A nanobody interface with a Bacillota ABC transporter ATP-binding protein

A histidine on a helix of the target, an ABC transporter ATP-binding protein from Bacillota, lay surrounded by the CDR2 residues of the starting nanobody. CDR3, meanwhile, paired backbone to backbone with a target strand. All structures and binding effects described here were computed, not measured, and may be mistaken.

Target sequence: MSDVIIKTNGLTKDYGKGRGIFDINLEVHKGEVFGFVGTNGSGKTTTIRNMMGFIRPDSGSSTIDGLDSWKSSADIMKNVSYVPGEIAFPALKTGTEFLKSQAKYLGVTDFKYMNHIIELLQLDPTANLKRMSKGMKQKTAIVAALMGEKQILVLDVNWGNSFGGASSI

Starting binder: QVQLVESGGGLVQAGGTLKLSCAASGSSFTFLIMAWYRQAPGKQRELVASIISSGSTNYADSVKGRFTISKDNAENTLYLRMNSLKPEDTAVYYCKALILSGDIILNYWGQGTQVTVSS

In silico complex, binder last:
């Protein structure tokens, strides 16, 4: 029980016309490789959004670290970050300006860890945000999410390309 | 499942040397970053040193030149060699690992090992 980090029980969100998630039951344990179940397009994202407490399920439930996703979403957000599949940035010019603004918001004053994440991801943050590729935007969002050092980061993106050059030791 | 176990702490005279170890055990994972943090009584936890998969390292300014972080990939063990220790280095030292596990990234922390530097 204490090693379950994410659990869903009968999680259902029906958007009509066959769209949504239906009776999703999963357990994610600390120490296991996990991929979210879903169809191309909507199932993974809908499941993640219910788990994060962004949307309310029609039925069923989910928990992160034992906390109910809908009832305890504020407490969940203290320990969990999220990277969405579609990334929108504020009206700033470069990735560097964006990351500095996020650091200020988070109270991060020592950038050595953030710079190590940037190096790990082989990101050039000086690039113009509007001209970044999808992959570069994903990496920039991941740096922002990781610099807060929360216990869990949930990724609503295809990771294969983002960490391809930074494989495990 | 994933466990980080620190060892090698203890009491040492100022100017002395210690070598901390952090043994990582558990299922196969992608370790993105490993790091040492420390927390002195009444102070916030601070980054001491970090190492990424490429072997690149970073250090806090207060320990640069005195501490060396390294990783033994065959043993899955993170090290911190601490030279020229000062009373200001007294703290609980924590091992941290940033681990990619499919669609989630996890921060794992060890339980810590006490380092006490007497003057």
């Amino acid at each position: 029980m204490s090693d379950v980090i994410i659990k869903t029980n009968g999680l259902t969100k029906d958007y009509g016309k066959g769209r949504g998630i239906f009776d999703i039951n999963l357990e994610v344990h600390k120490g296991e490789v996990f991929g979210f179940v879903g169809t191309n397009g909507s199932g993974k994202t809908t499941t993640i959004r219910n788990m994060m407490g962004f949307i309310r399920p029609d039925s069923g439930s989910s928990t992160i670290d034992g906390l109910d996703s809908w009832k305890s979403s504020a407490d969940i957000m203290k320990n969990v970050s999220y990277v969405p599949g579609e990334i929108a940035f504020p009206a700033l010019k470069t990735g560097t300006e964006f990351l500095k603004s996020q650091a200020k918001y988070l109270g991060v004053t020592d950038f050595k860890y953030m710079n190590h994440i940037i190096e790990l991801l082989q990101l050039d943050p000086t690039a113009n945000l509007k001209r970044m590729s999808k992959g570069m935007k994903q990496k920039t969002a991941i740096v922002a999410a990781l610099m807060g050092e929360k216990q869990i980061l949930v990724l609503d993106v295809n990771w294969g390309n983002s960490f391809g050059g930074a494989s495990s030791i | 499942q994933v466990q980080l176990v620190e060892s090698g702490g203890g009491l040492v005279q100022a100017g002395g040397t210690l070598k901390l170890s952090c043994a990582a055990s558990g299922s196969s994972f992608t370790f993105l970053i490993m790091a040492w943090y420390r927390q002195a009584p009444g102070k916030q936890r601070e980054l001491v040193a970090s190492i990424i998969s490429s072997g690149s390292t970073n250090y806090a300014d207060s320990v640069k030149g005195r501490f060396t972080i390294s990783k033994d990939n065959a043993e899955n063990t993170l090290y911190l060699r601490m030279n020229s220790l000062k009373p200001e280095d007294t703290a609980v030292y924590y091992c941290k690992a940033l681990i990619l596990s499919g669609d989630i990234i996890l921060n794992y922390w060890g339980q810590g090992t006490q380092v006490t530097v007497s003057s």

Numbering is sequential along each chain and follows no antibody scheme. Each design was compared with the parent sequence, the best obtained up to that point.

(1) With L98F installed, the nanobody was predicted to be a far inferior binder. In CDR3, L98 had rested against target L146. The variant could not be placed reliably, so its contacts offered no explanation, and leucine was kept.

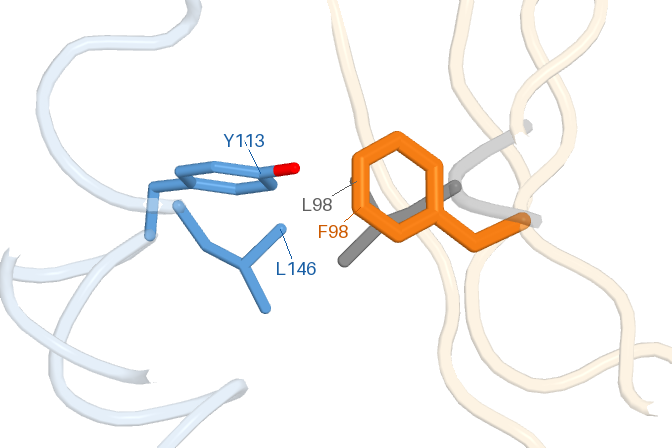
L98F is shown near target Y113 and L146, with the old side chain gray, the new one orange and target residues blue. Dashes in these pictures mark polar contacts in a single prediction; a bond that most other predictions lack is treated as absent in the text.

(2) When I52L was introduced into the parent sequence, predicted binding declined sharply. I52 of CDR2 had lain against the helical target residues H116, E119 and L120. Leucine merely moves a branch of the side chain, yet no dependable pose emerged, and the cause remained unclear.

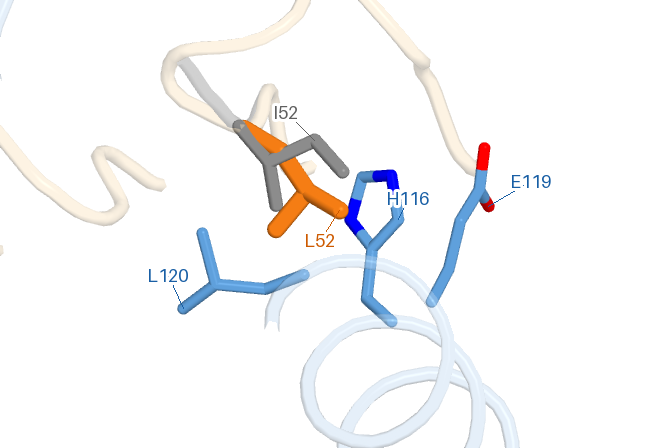
I52L is shown with target H116, E119 and L120, the variant laid onto the parent pose.

(3) Taken on its own, N58A appeared to disfavor binding in the model. N58 of CDR2 had hydrogen-bonded to the backbone of target K112 and touched H116. Alanine touched H116, E119 and L120 but could not form that bond, and binder S56 also lost a hydrogen bond to H116. These and other losses may have outweighed new contacts from binder V2 and F29.

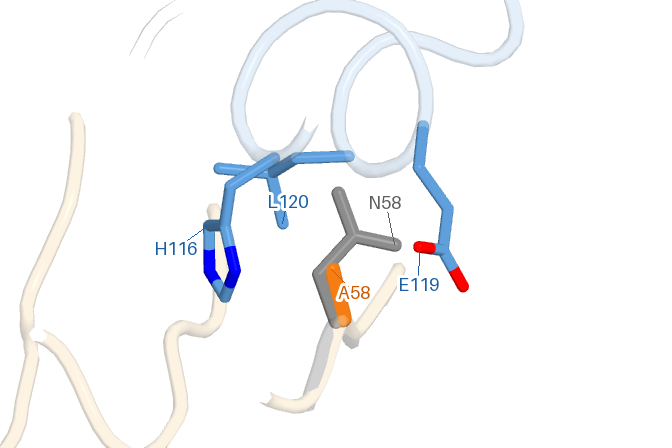
N58A is shown with target H116, E119 and L120, the parent laid onto the new pose.

(4) The I33Q+D103I+Y108A mutant looked like a large step backward in predicted binding, and it adopted a different pose. In CDR1, I33 had contacted target Y113, I117 and L120, whereas Q33 hydrogen-bonded to the target F54 backbone. In CDR3, D103 had bonded to the backbone of target F34, F36 and L155 and formed a salt bridge with K44; I103 instead met target Q102, L106, A141 and A144. Binder position 108 lost its marginal contact. Removing both a hydrophobic and a polar anchor plausibly displaced the binder, but no mutation was isolated.

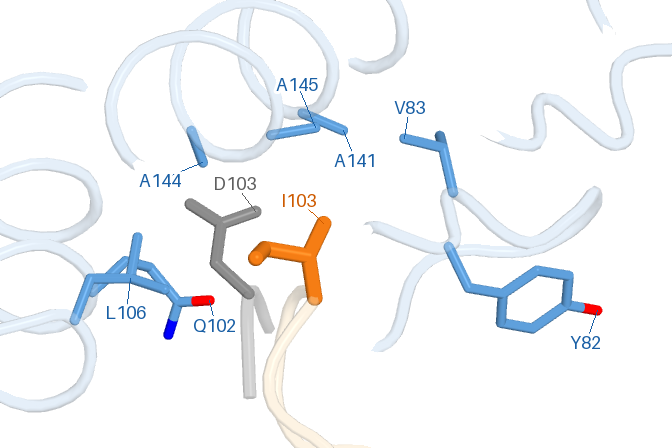
D103I is shown with target residues including Q102, L106, A141 and A144, the parent laid onto the new pose.

(5) Once F29L was in the sequence, predicted affinity was essentially unchanged. This CDR1 position exchanged contacts with target G31 and E32 for one with neighboring V33, suggesting that the loop accommodated either hydrophobic side chain. The parent sequence was retained.

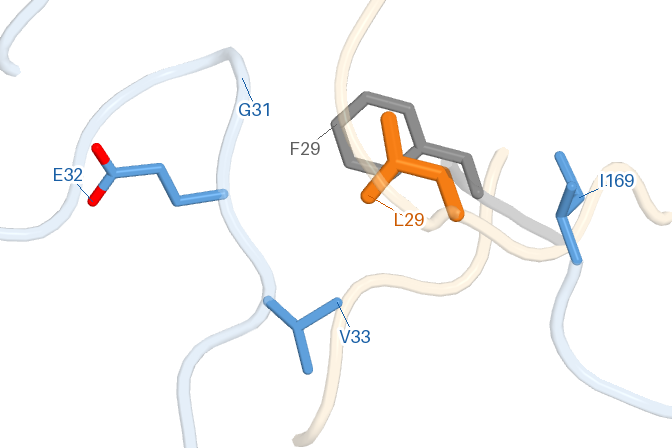
F29L is shown with target G31, E32, V33 and I169.

(6) As far as predicted binding went, N58D was strongly detrimental. No reliable pose remained to preserve the contacts with target K112 and H116. Aspartate, like alanine, lacks a side-chain donor for a backbone carbonyl, and its charge may have added a further penalty.

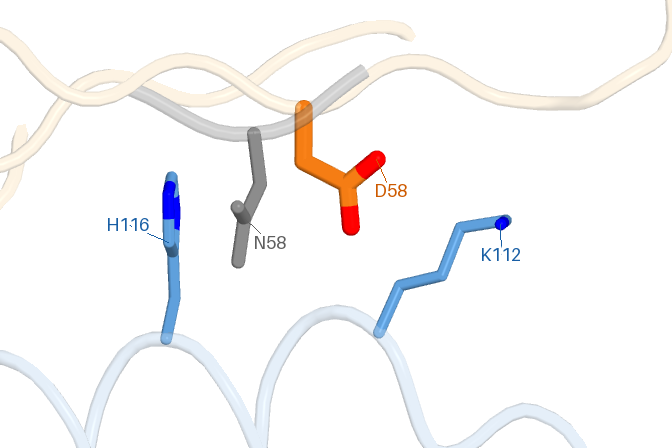
N58D is shown with target K112 and H116.

(7) With S27G+T30K+I51F installed, the nanobody was expected to bind far more poorly. In CDR1, S27 had made no steady contact and T30 had only grazed target A166 to S168, while I51 of CDR2 had brushed target H116. Such sparse contacts did not explain why the variant lacked a credible pose.

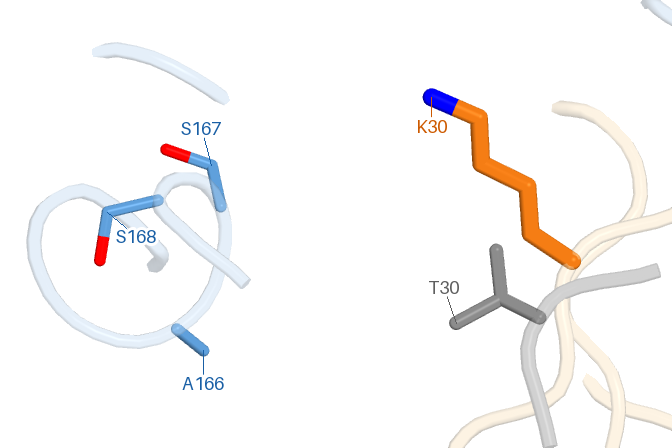
T30K is shown with target A166, S167 and S168.

(8) When F29V+I33V+S53A entered the parent sequence, computed binding fell steeply and placement became uncertain. Binder F29 had contacted target G31 and E32, I33 had covered Y113, I117 and L120, and S53 of CDR2 had skimmed L120 and the target's C-terminal residues. Shortening all three side chains may have loosened the fit.

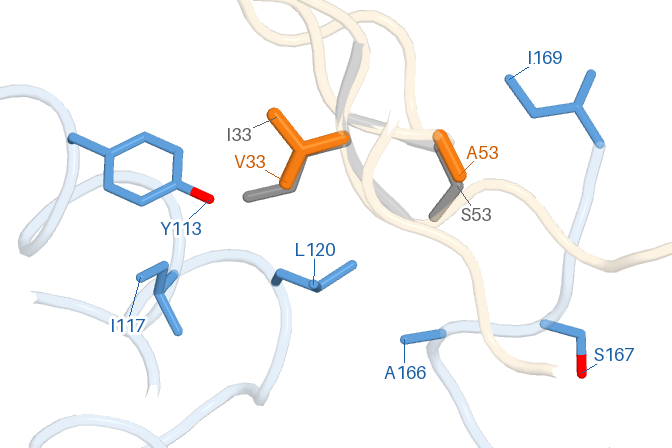
I33V+S53A is shown on the parent pose with target Y113, I117, L120, A166, S167 and I169.

(9) On its own, D103N was predicted to favor binding. Asparagine kept the main-chain hydrogen bonds with target F34 and L155 and still leaned on F36. It gave up the K44 salt bridge and the bond to the F36 backbone but gained one to the L155 backbone, while binder Y37 lost its packing against target E149. A neutral amide, able to donate as well as accept hydrogen bonds, may have suited this backbone-lined site better than a charge. D103N was carried forward.

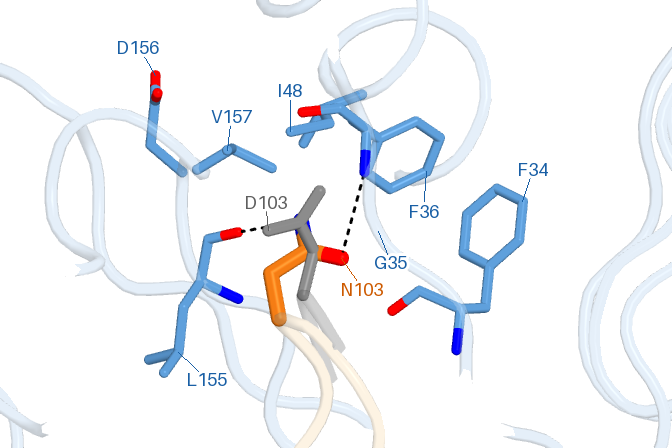
D103N is shown with target residues including F34, F36, L155 and V157.

(10) The I52L+L98F+L106F mutant looked neither better nor worse in the prediction. L52 retained contact with target H116, E119 and L120; in CDR3, F98 reached E149 as well as L146, and F106 retained I5 and I152. I52L and L98F, each damaging alone in the starting binder, were thus tolerated together alongside N103 and F106, for reasons the contacts did not reveal. The parent sequence was unchanged.

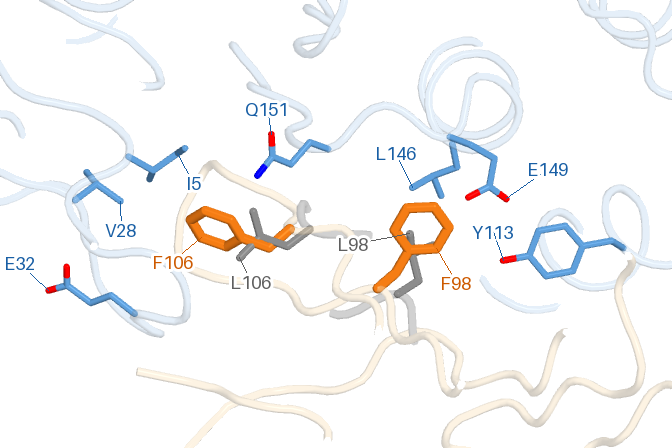
L98F+L106F is shown with target residues including I5, V28, L146 and E149.

(11) Once I105S was present, expected affinity was far lower, with no trustworthy pose. I105 of CDR3 had paired with the target L153 backbone while its side chain nestled among L153, L155 and F163. Serine could in principle keep the pairing, so the loss probably reflected missing hydrophobic bulk.

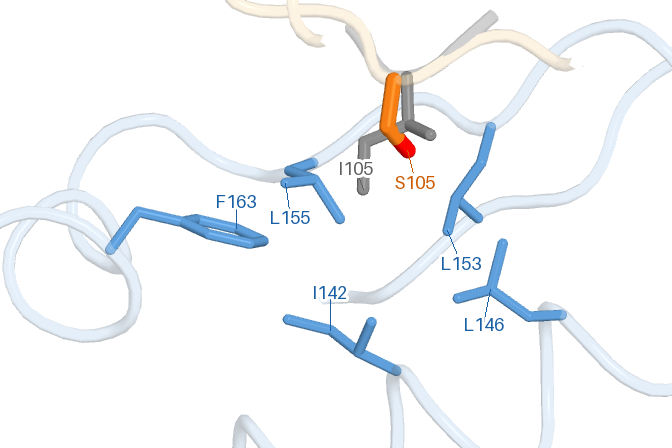
I105S is shown on the parent pose with target I142, L146, L153, L155 and F163.

(12) For modelled binding, L32Q+I52L+L106F was beneficial. In CDR1, Q32 kept contact with target L120 but released F163. L52 preserved the helix contacts, and F106 added target K30 to I5 and I152. Binder V2, F29 and L100 also gained contacts with target G31, V33 and L121, respectively. This broader packing may have helped, but no single mutation could be credited, since the design differed from design 10 at both positions 32 and 98. All three mutations were carried forward.

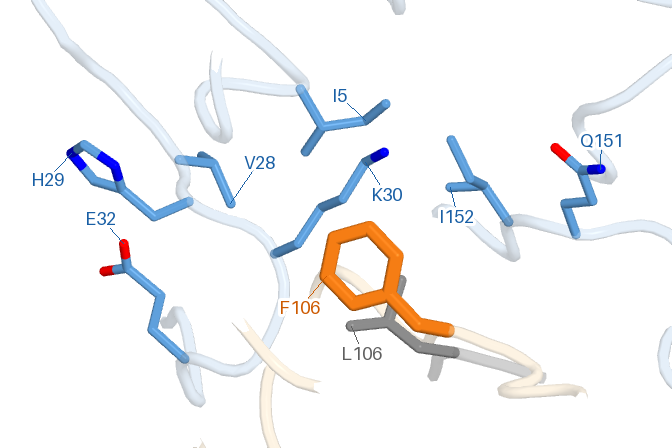
L106F is shown with target residues including I5, K30 and I152.

(13) With L98Q+L100F+Y108N installed, the nanobody was predicted to be a much weaker binder and had no well-defined pose. In the parent CDR3, L98 had touched target L146, L100 had touched L121 and F163, and Y108 had lain against G31 and bonded to its backbone. Changing polarity and size together probably disrupted this largely nonpolar fit.

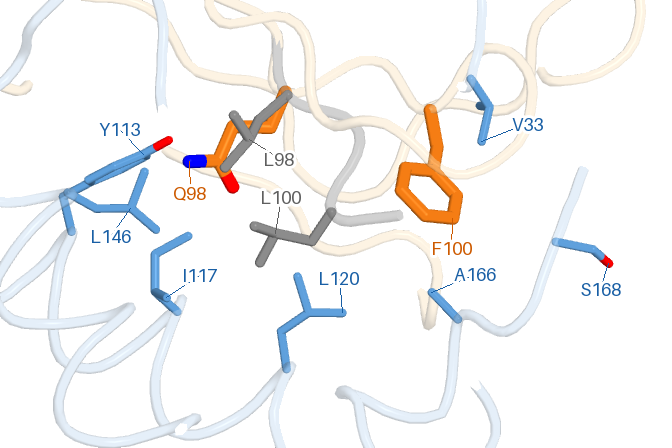
L98Q+L100F is shown on the parent pose with target residues including V33, Y113, L120 and L146.

(14) When I33E+S50V+F106W was introduced, predicted binding dropped markedly and no convincing complex formed. Glutamate put a charge where I33 had met target Y113, H116, I117 and L120. Valine removed the CDR2 hydroxyl bonded to H116, and tryptophan enlarged the ring beside target I5, K30 and I152. Any of these could have contributed.

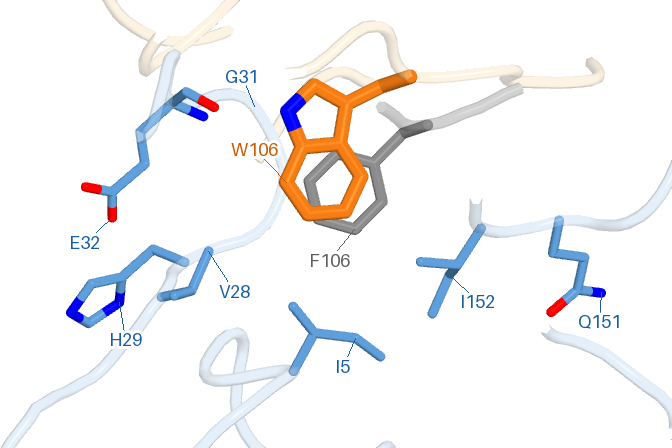
F106W is shown on the parent pose with target residues including I5, V28 and I152.

(15) Taken together, L52Y+I99R+S101N appeared to disfavor binding strongly in the model, leaving the pose unresolved. L52 had fitted against target H116, E119 and L120, whereas I99 and S101 of CDR3 had made only glancing contacts, both including target V33. Tyrosine may have crowded the helix, although its effect was not separated from the others.

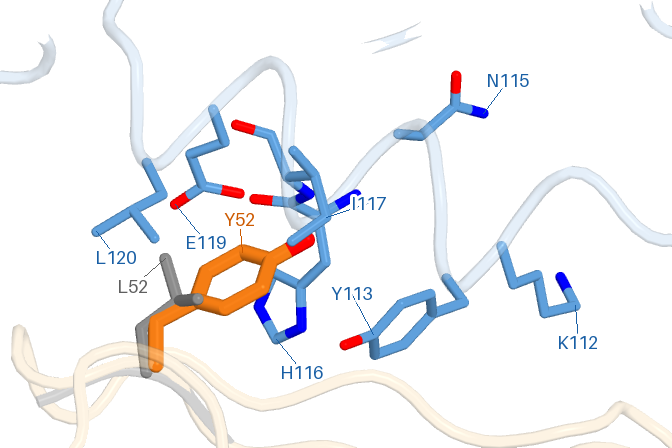
L52Y is shown on the parent pose with target residues including H116, E119 and L120.

(16) In terms of predicted binding, S101I+F106L+N107D was highly detrimental, and the binder could not be positioned with confidence. S101 had made only light contacts, F106 had met target I5, K30 and I152, and N107 had hydrogen-bonded to the backbone of target K150 and Q151. Because leucine had served at position 106 earlier, loss of the N107 amide was a plausible but unproven cause.

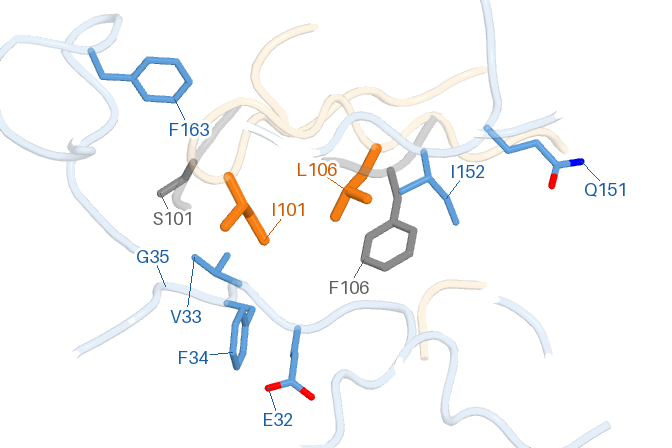
S101I+F106L is shown on the parent pose with target residues including V33, Q151, I152 and F163.

The best binder overall was design 12, which carried L32Q+I52L+D103N+L106F and was predicted to bind far better than the starting nanobody.

Final binder: QVQLVESGGGLVQAGGTLKLSCAASGSSFTFQIMAWYRQAPGKQRELVASILSSGSTNYADSVKGRFTISKDNAENTLYLRMNSLKPEDTAVYYCKALILSGNIIFNYWGQGTQVTVSS

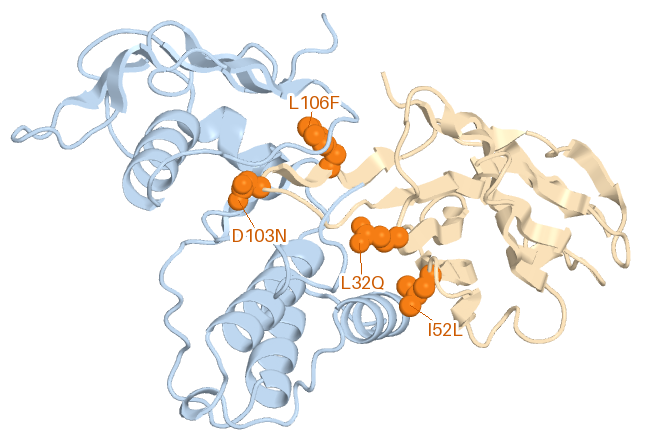
The final complex is shown with the target pale blue, the binder pale orange and side chains differing from the start as orange spheres.

The predictions favored a CDR3 whose positions 103, 105 and 107 paired with the target backbone from Q151 to L155. Single mutations supported a neutral amide over aspartate at 103 and hydrophobic bulk over serine at 105. The favored designs also kept asparagine at 107, leucine at 98 and 100, and leucine or phenylalanine at 106.

Along the target helix from K112 to L120, the predictions favored asparagine at binder position 58, where both alanine and aspartate were best avoided. The best model placed binder I33 and L52 against this helix and used S50 and S56 to hydrogen-bond with target H116, while binder D61 and K96 formed salt bridges with target K112 and E149, respectively. Polar residues at 33 or 98, tyrosine at 52 and aspartate at 107 were disfavored, though only tested in combinations. Even the conservative I52L fared differently between backgrounds, so the predictions favored judging each mutation within the sequence that would carry it.